# Editing a nanobody against a cupin domain-containing protein from Bacillaceae

Target sequence: MSISYQKTLNSKQVEVFISNMEETKWEPFVVEGMELGQAHVLRTDIETGTVSGLWKHSPEEHPDGMPFLIHGNETFYVLQGSAELYTPDGEVIQLKKGDMFSGSDGFSATWKTTAPFIKFYTISSAK

Starting nanobody, numbered sequentially like the target: DVQLVESGGGLVQPGGSLRLSCAASESISRFLFLAWYRQGPGEQRELVAVIIRGLKNEYADSVKGRFTISRDNAKNMVYLLMSNLRPEDTAVYYCNRLSPGPWGQGTQVTVSS

Structure prediction before any mutation:
Amino acid sequence: MSISYQKTLNSKQVEVFISNMEETKWEPFVVEGMELGQAHVLRTDIETGTVSGLWKHSPEEHPDGMPFLIHGNETFYVLQGSAELYTPDGEVIQLKKGDMFSGSDGFSATWKTTAPFIKFYTISSAK
Amino acid sequence: DVQLVESGGGLVQPGGSLRLSCAASESISRFLFLAWYRQGPGEQRELVAVIIRGLKNEYADSVKGRFTISRDNAKNMVYLLMSNLRPEDTAVYYCNRLSPGPWGQGTQVTVSS
Repeated sequence: MSISYQKTLNSKQVEVFISNMEETKWEPFVVEGMELGQAHVLRTDIETGTVSGLWKHSPEEHPDGMPFLIHGNETFYVLQGSAELYTPDGEVIQLKKGDMFSGSDGFSATWKTTAPFIKFYTISSAK
Repeated sequence: DVQLVESGGGLVQPGGSLRLSCAASESISRFLFLAWYRQGPGEQRELVAVIIRGLKNEYADSVKGRFTISRDNAKNMVYLLMSNLRPEDTAVYYCNRLSPGPWGQGTQVTVSS
């Protein structure tokens, strides 16, 4: 659920967004025809080029992994589950509940969810 | 730099349809946002429709159910399919990947009987 304030403040529209993970409606996250998990959008701000929300994914959805490529910047906090990121140079990044991750434009890896995963993310667009 | 060039506008009767096209000079698959805006006579430019990577498309309330934004990554094209057009849809239409960005010349849509 999102709450926004209208121009009753005699200035630019002021917006506040609040939602609750336990009551979140999930929508498919679809990239180039492939469903890559599900998302709940908290806020889309075209003026600043940002999207924030929740993303979830299960190990059985892509058991061999899927591409993860950052376009712009992405920061997330792991609320639940675990995943592994396999970089092109052979490194493996382990992600688990409580981890915070921040990556910049061009970060590339294979994402493999290893336990039912939920993250809160903010993504900013590249120039 | 990415260049975005609008086309497909024209004169149409109320209730008619048009498809606007936006040709990109390079790959559009990486952009978080791809959007159509419009600006009517004496009005501010307004968001009409937006593609957000991975998420559902979003539309201004005034065009929901009548307009459809889409893209063809292979052709580096963004489209706006406009149906059931009304005189209030008369505007110059612009595509953009982020506002405020450099704007093209746009494409004029005129809905008149």

All structures here are models, and every effect on binding is a prediction drawn from them, not a measurement.

## CDR2 and CDR1 along the target's Phe29 strand

The first design made the edit Leu55Ala in the nanobody's CDR2, where the leucine lay against the target's Phe29 and Val41. Predicted binding was far weaker than for the starting sequence, and the complex could no longer be modeled reliably. Alanine was probably too short to cover these hydrophobic strand residues.

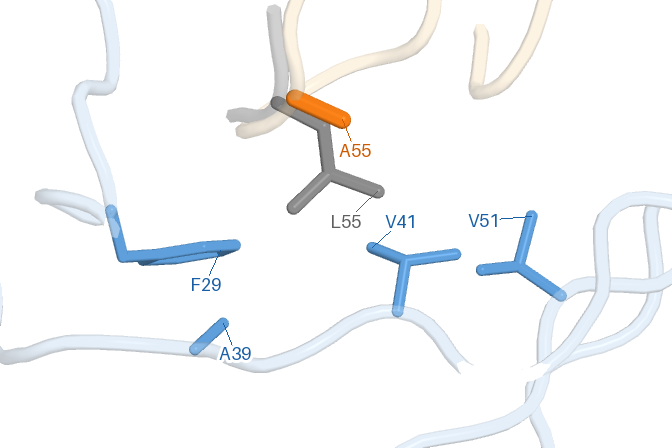
Leu55Ala near the target's Phe29, Ala39, Val41 and Val51, with the old side chain in gray, the new one in orange and target residues in blue. These views use one predicted model apiece and draw its polar contacts as dashes; the text goes by what most predictions agree on, which may be fewer bonds.

Next door, Gly54Leu added a side chain to a residue whose backbone was hydrogen-bonded to the backbone of the target's Val30. This design ranked far lower, with no dependable binding position. Glycine can approach a strand closely and adopt backbone angles that are difficult for other residues, and leucine may have compromised either ability.

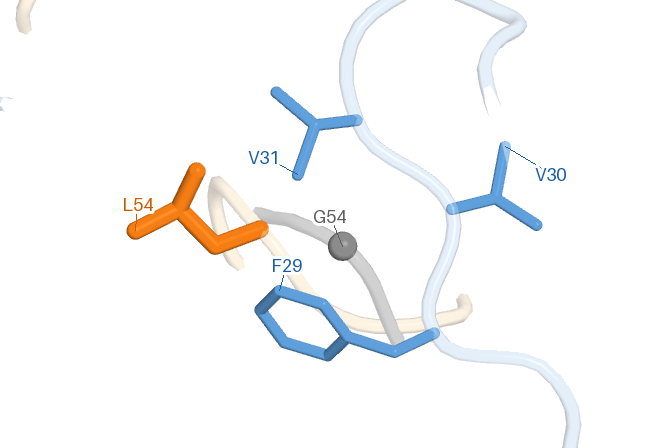
Gly54Leu beside the target's Phe29, Val30 and Val31.

In CDR1, Arg30Trp replaced an arginine that rested on the target's His71. The ranking stayed about level, so the parent sequence, meaning the best design so far, was still the starting one. The tryptophan retained His71, reached the target's Val31, Pro67 and Leu69, and formed a hydrogen bond to Glu32. A wider footprint did not by itself improve predicted binding.

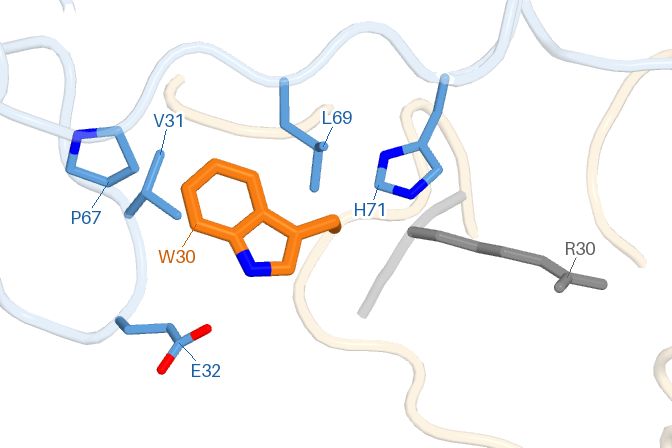
Arg30Trp among the target's Val31, Glu32, Pro67, Leu69 and His71.

Gly54Tyr put an aromatic ring on the CDR2 residue that bonded to the target's Val30 backbone. Predicted binding was much weaker, and the nanobody's placement became uncertain. As with leucine, the likely problem was fitting a large side chain where the two backbones met.

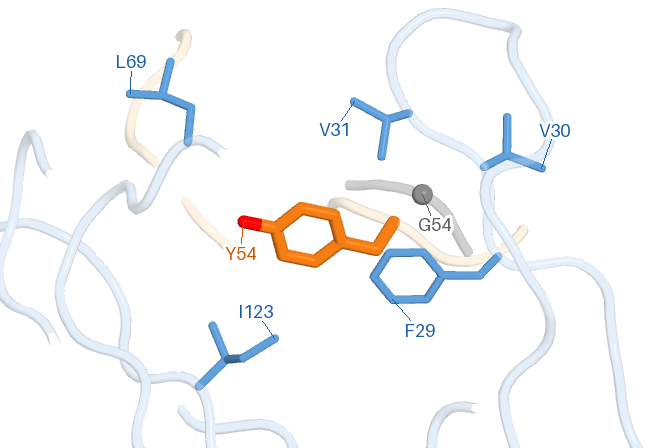
Gly54Tyr with the target's Phe29, Val30, Val31, Leu69 and Ile123.

Lys56Arg exchanged one positive residue for another in CDR2, where the lysine leaned against the target's Glu27 and formed a salt bridge with it. The design ranked about the same, and the edit was not kept. Arginine reproduced both interactions, suggesting that either long, basic side chain could serve.

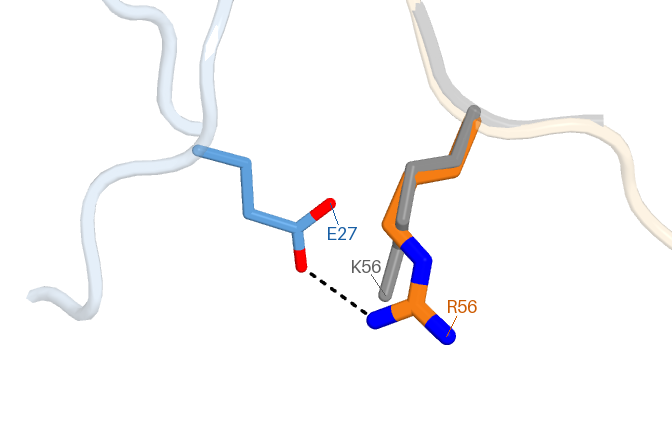
Lys56Arg opposite the target's Glu27.

## CDR3 and CDR2 around the target's loops and strands

Pro100Asn altered a CDR3 proline that only grazed the target's Glu47. This design ranked higher and became the parent sequence. The asparagine had no consistent target contact, but its surroundings shifted: the nanobody's Ser99 now met Glu47, its Phe33 traded the target's Thr44 for Asp45, and its Val50 left Ile46. Proline restricts the backbone and lacks an amide hydrogen, so replacing it may have let CDR3 settle more comfortably beside the target's Ile46 loop.

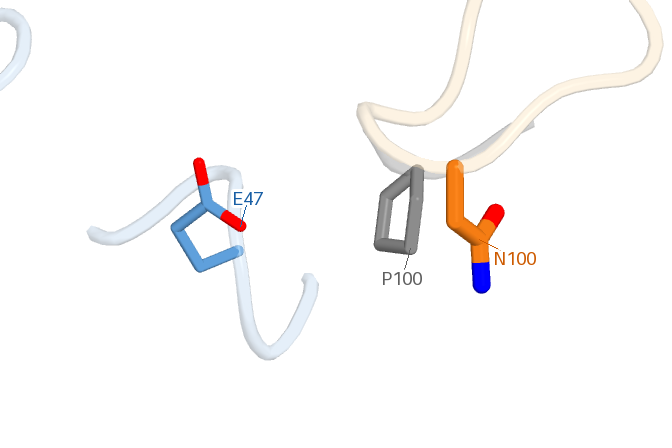
Pro100Asn near the target's Glu47.

On this new background, Gly54Trp placed the largest side chain at the CDR2 backbone bond to the target's Val30. The design ranked far below the parent sequence and yielded no trustworthy arrangement of the complex. Leucine, tyrosine and tryptophan had now behaved alike, pointing to a need for glycine's small size or flexibility, although small replacements went untested.

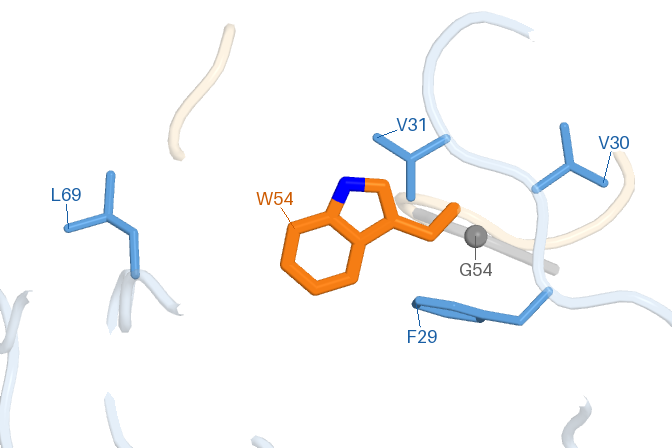
Gly54Trp beside the target's Phe29, Val30, Val31 and Leu69.

Arg97Ala shortened a CDR3 arginine that, in the parent sequence, donated a hydrogen bond to the backbone of the target's Ala126. Predicted binding was essentially unchanged, and the arginine stayed. Alanine made no lasting contact, and the nanobody's Arg53 also lost touch with the target's Val31. The bond to the end of the target chain apparently contributed little, perhaps because water could replace it easily.

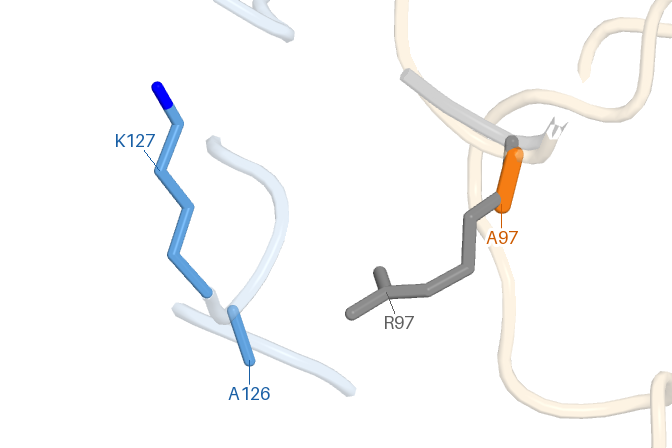
Arg97Ala near the target's Ala126 and Lys127.

Glu58Tyr changed a CDR2 glutamate that was hydrogen-bonded to the target's Thr44. It ranked lower than the parent sequence. Tyrosine found no stable partner, and the nanobody also lost the Lys56 salt bridge to Glu27, the Leu32 contact with Val51 and the Phe33 contact with Asp45. In exchange, its Arg30 and Arg53 formed hydrogen bonds to the target's His71, and its Val50 returned to Ile46. Losing the Thr44 bond may have mattered, but so broad a rearrangement left the cause unclear.

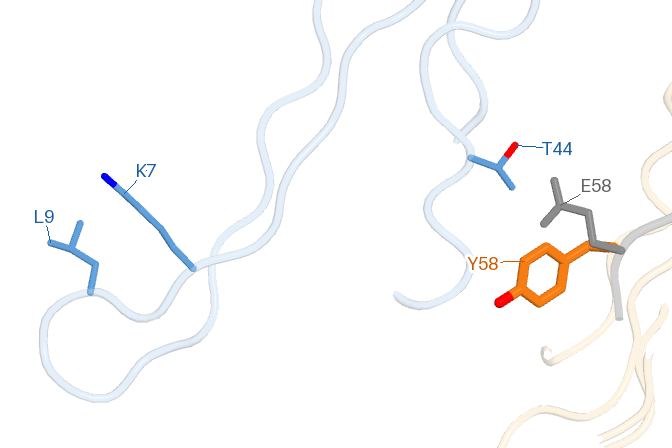
Glu58Tyr with the target's Lys7, Leu9 and Thr44.

## CDR1 beside Ile123 and His71

Leu32Thr introduced a smaller, more polar residue where the CDR1 leucine touched the target's Thr50, Val51, Ile123 and Ser124. The design ranked about even with the parent sequence and was set aside. Threonine touched only the target's Ser125, so the leucine's hydrophobic contacts seemed less important than their extent suggested.

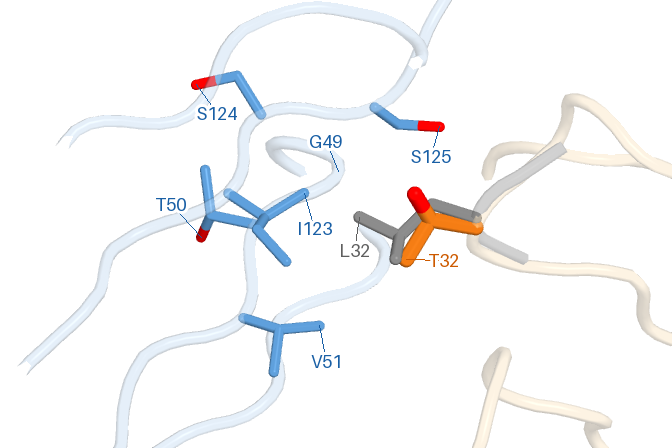
Leu32Thr near the target's Thr50, Val51, Ile123, Ser124 and Ser125.

Arg30Ser removed the charge and most of the length from the CDR1 residue lying against the target's His71. Predicted binding held steady, and the parent sequence kept its arginine. Serine still reached His71. With arginine, tryptophan and serine all performing similarly, this position appeared largely indifferent to size and charge.

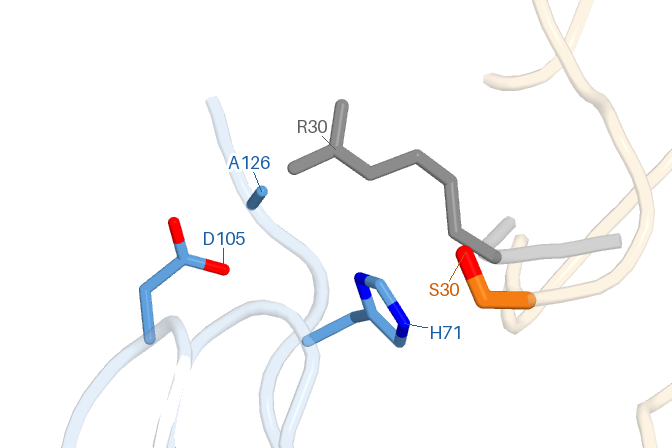
Arg30Ser with the target's His71, Asp105 and Ala126.

## CDR3 and CDR1 at the Ile46 loop

Leu98Gly removed a CDR3 side chain that had touched the target's Ile46 in the starting design but had no persistent contact in the current parent sequence. Predicted binding was stronger, and the edit was carried forward alongside Pro100Asn. The glycine merely brushed Ile46, so direct contacts did not explain the gain. Less bulk or more backbone freedom may have helped CDR3 lie along the target's loop.

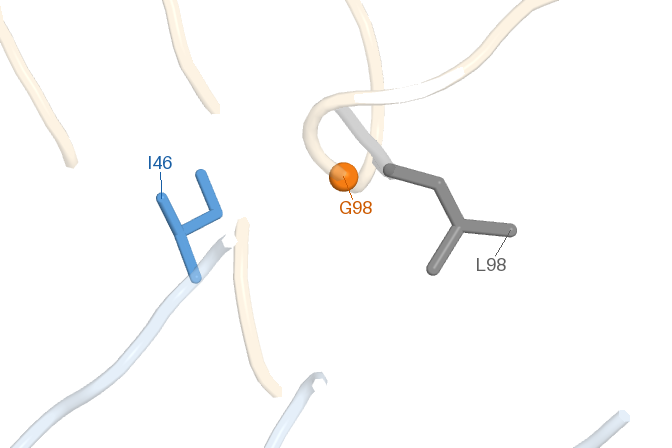
Leu98Gly near the target's Ile46.

Ser99Ala took the hydroxyl off the neighboring CDR3 residue, which sat against the target's Ile46 and Glu47. The design ranked higher and took over as the parent sequence. Ala99 formed a hydrogen bond from backbone to backbone with Ile46. The nanobody's framework residue Tyr37 also met Ile46, and its Phe33 regained the target's Thr44. A small nonpolar side chain probably suited this spot beside an isoleucine and helped align the backbone for bonding.

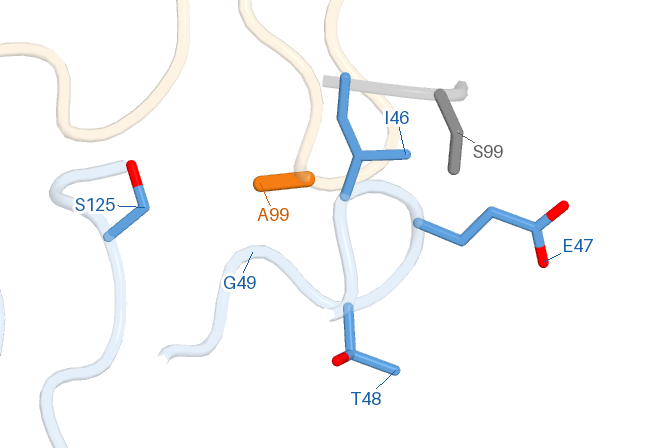
Ser99Ala with the target's Ile46, Glu47, Thr48, Gly49 and Ser125, showing the old binder overlaid on the new pose.

Phe33Leu replaced the CDR1 ring that spanned the target's Thr44, Asp45, Ile46, Gly49, Thr50 and Val51. Predicted binding was far weaker. Leucine held on to only Ile46 and Gly49, while the nanobody's Tyr37 slipped off Ile46 and its Leu32 off Thr50. New contacts from the nanobody's Val50 to Ile46, Ile52 to Val51 and Arg53 to Val31 did not compensate. Hydrophobicity alone seemed insufficient, as a broad, flat ring probably fitted the base of this loop better than a branched chain.

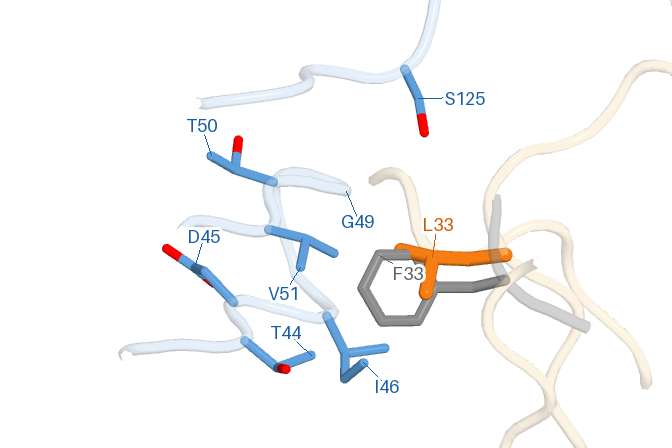
Phe33Leu against the target's Thr44, Asp45, Ile46, Gly49, Thr50 and Val51.

Gly98Gln put a long polar side chain on the CDR3 glycine that lightly touched the target's Ile46. This design ranked lower. Glutamine skimmed the target from Ile46 through Gly49, while the nanobody's Ala99 lost its backbone bond to Ile46 and rested against Glu47 instead. Glycine had outranked both leucine and glutamine, consistent with a sizable side chain here hindering the close approach of CDR3.

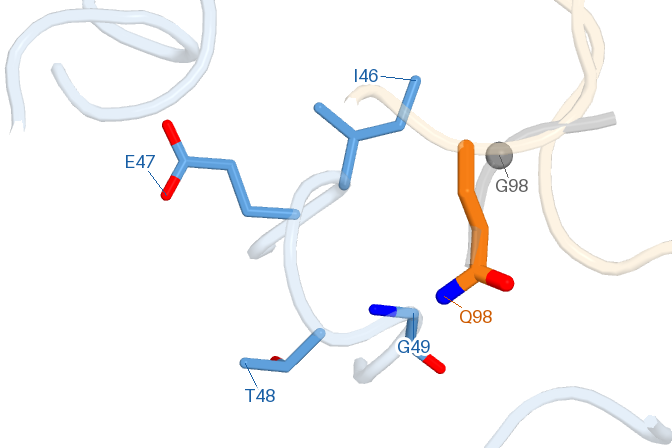
Gly98Gln along the target's Ile46, Glu47, Thr48 and Gly49.

## The strand surface and the adjoining loop

Leu32Ile moved the branch point of a CDR1 side chain that now contacted the target's Thr50, Val51, Ile123 and Ser125. The ranking showed no clear change, so leucine remained. Isoleucine lay against the target's Ile123, Ser124 and Ser125. As with threonine, giving up Thr50 and Val51 carried no evident cost.

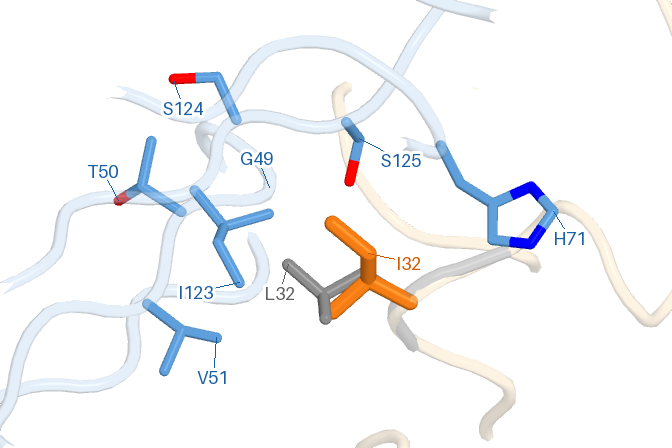
Leu32Ile near the target's Thr50, Val51, Ile123, Ser124 and Ser125.

Leu55Gly stripped away the CDR2 side chain that covered the target's Phe29 and Val41. The design ranked far below the parent sequence. Glycine made only a glancing contact with the target's Val30, and the disturbance spread: the nanobody's Phe33 left Thr50, its Tyr37 left Ile46, and its Ala99 swapped the Ile46 backbone bond for a contact with Glu47. Together with the alanine result, this suggested that Leu55 anchored the nanobody and helped hold distant contacts in place.

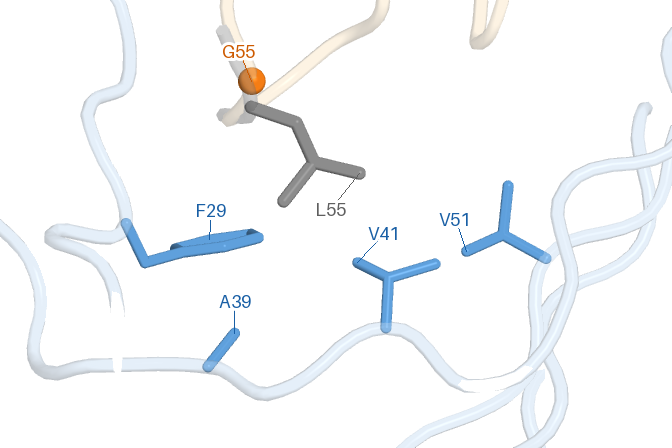
Leu55Gly near the target's Phe29, Ala39, Val41 and Val51.

Ala99Gly removed the methyl group from the CDR3 residue whose backbone bonded to the target's Ile46. Predicted binding was weaker. Glycine kept no regular contact with the target, and the nanobody's Phe33 and Tyr37 lost Thr44 and Ile46, respectively, undoing the gains seen with Ser99Ala. Glycine has the same backbone bonding groups as alanine, so its extra flexibility or the missing methyl group probably left the loop less well positioned.

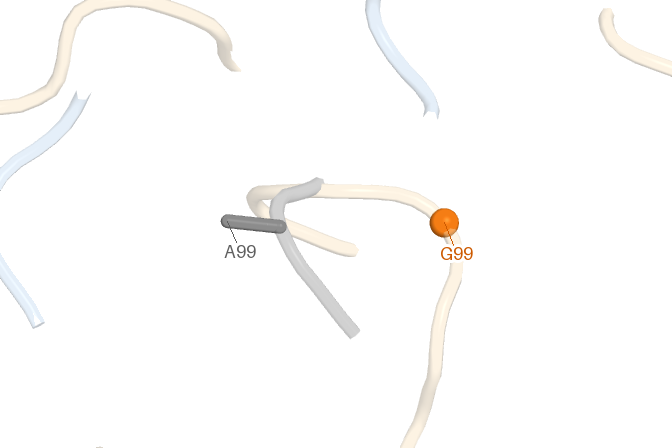
Ala99Gly, with the old binder overlaid on the new pose and no target residue close enough to be drawn.

Leu32Tyr brought an aromatic ring to the CDR1 position facing the target's Thr50, Val51, Ile123 and Ser125. It ranked on a par with the parent sequence and was not adopted. Tyrosine touched the target's His71 and Ile123, and the nanobody's Arg53 gained a contact with Val31. Small polar, branched and aromatic residues had all been accommodated here, implying room for several arrangements of similar value.

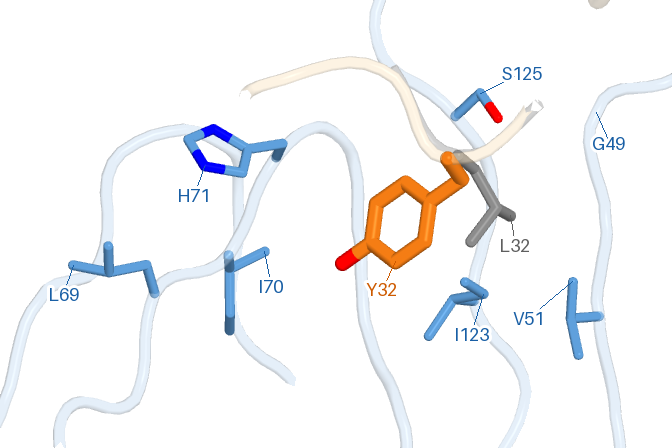
Leu32Tyr among the target's Val51, Leu69, His71, Ile123 and Ser125.

## What the target wants from a binder

The best design overall carried Leu98Gly+Ser99Ala+Pro100Asn, all in CDR3. It ranked far higher than the starting nanobody, and its interface was modeled with confidence. In that model, the nanobody's Asn100 also formed a backbone hydrogen bond with the backbone of the target's Glu47, next to the bond between Ala99 and Ile46.

Final sequence: DVQLVESGGGLVQPGGSLRLSCAASESISRFLFLAWYRQGPGEQRELVAVIIRGLKNEYADSVKGRFTISRDNAKNMVYLLMSNLRPEDTAVYYCNRGANGPWGQGTQVTVSS

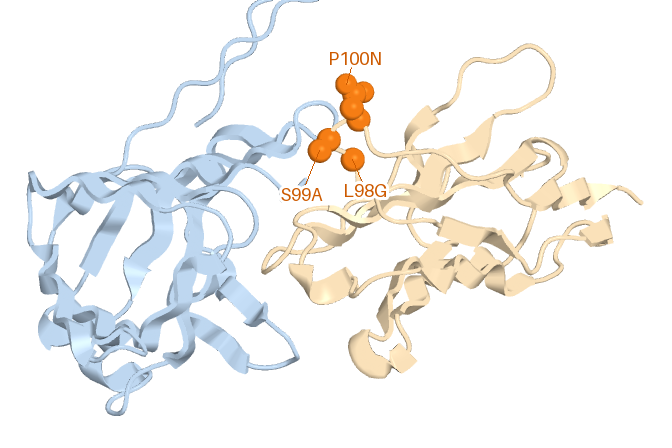
The whole final complex, with the target in pale blue, the binder in pale orange and the side chains that differ from the start as orange spheres.

The predictions favored an interface carried by the nanobody's positions 33, 54 and 55. Position 33 did best with phenylalanine's broad ring, spread across the target's Thr44 to Val51 stretch. Position 54 called for glycine against the Val30 backbone, and position 55 for a hydrophobic side chain long enough to cover Phe29 and Val41, as leucine was.

Along the target's Ile46 loop, the models preferred a CDR3 that could pair backbone with backbone: glycine at 98, alanine at 99 and asparagine in place of proline at 100. The nanobody's positions 30 and 32 accepted varied side chains without benefit, Arg97 appeared dispensable, and lysine and arginine were equivalent at 56.

The predictions argued against bulk at 54 or 98, shortening Leu55, trading the Phe33 ring for leucine, serine or glycine at 99, and tyrosine at 58. Against this target, they rewarded a close backbone fit around well-placed hydrophobic anchors more than added side-chain contact.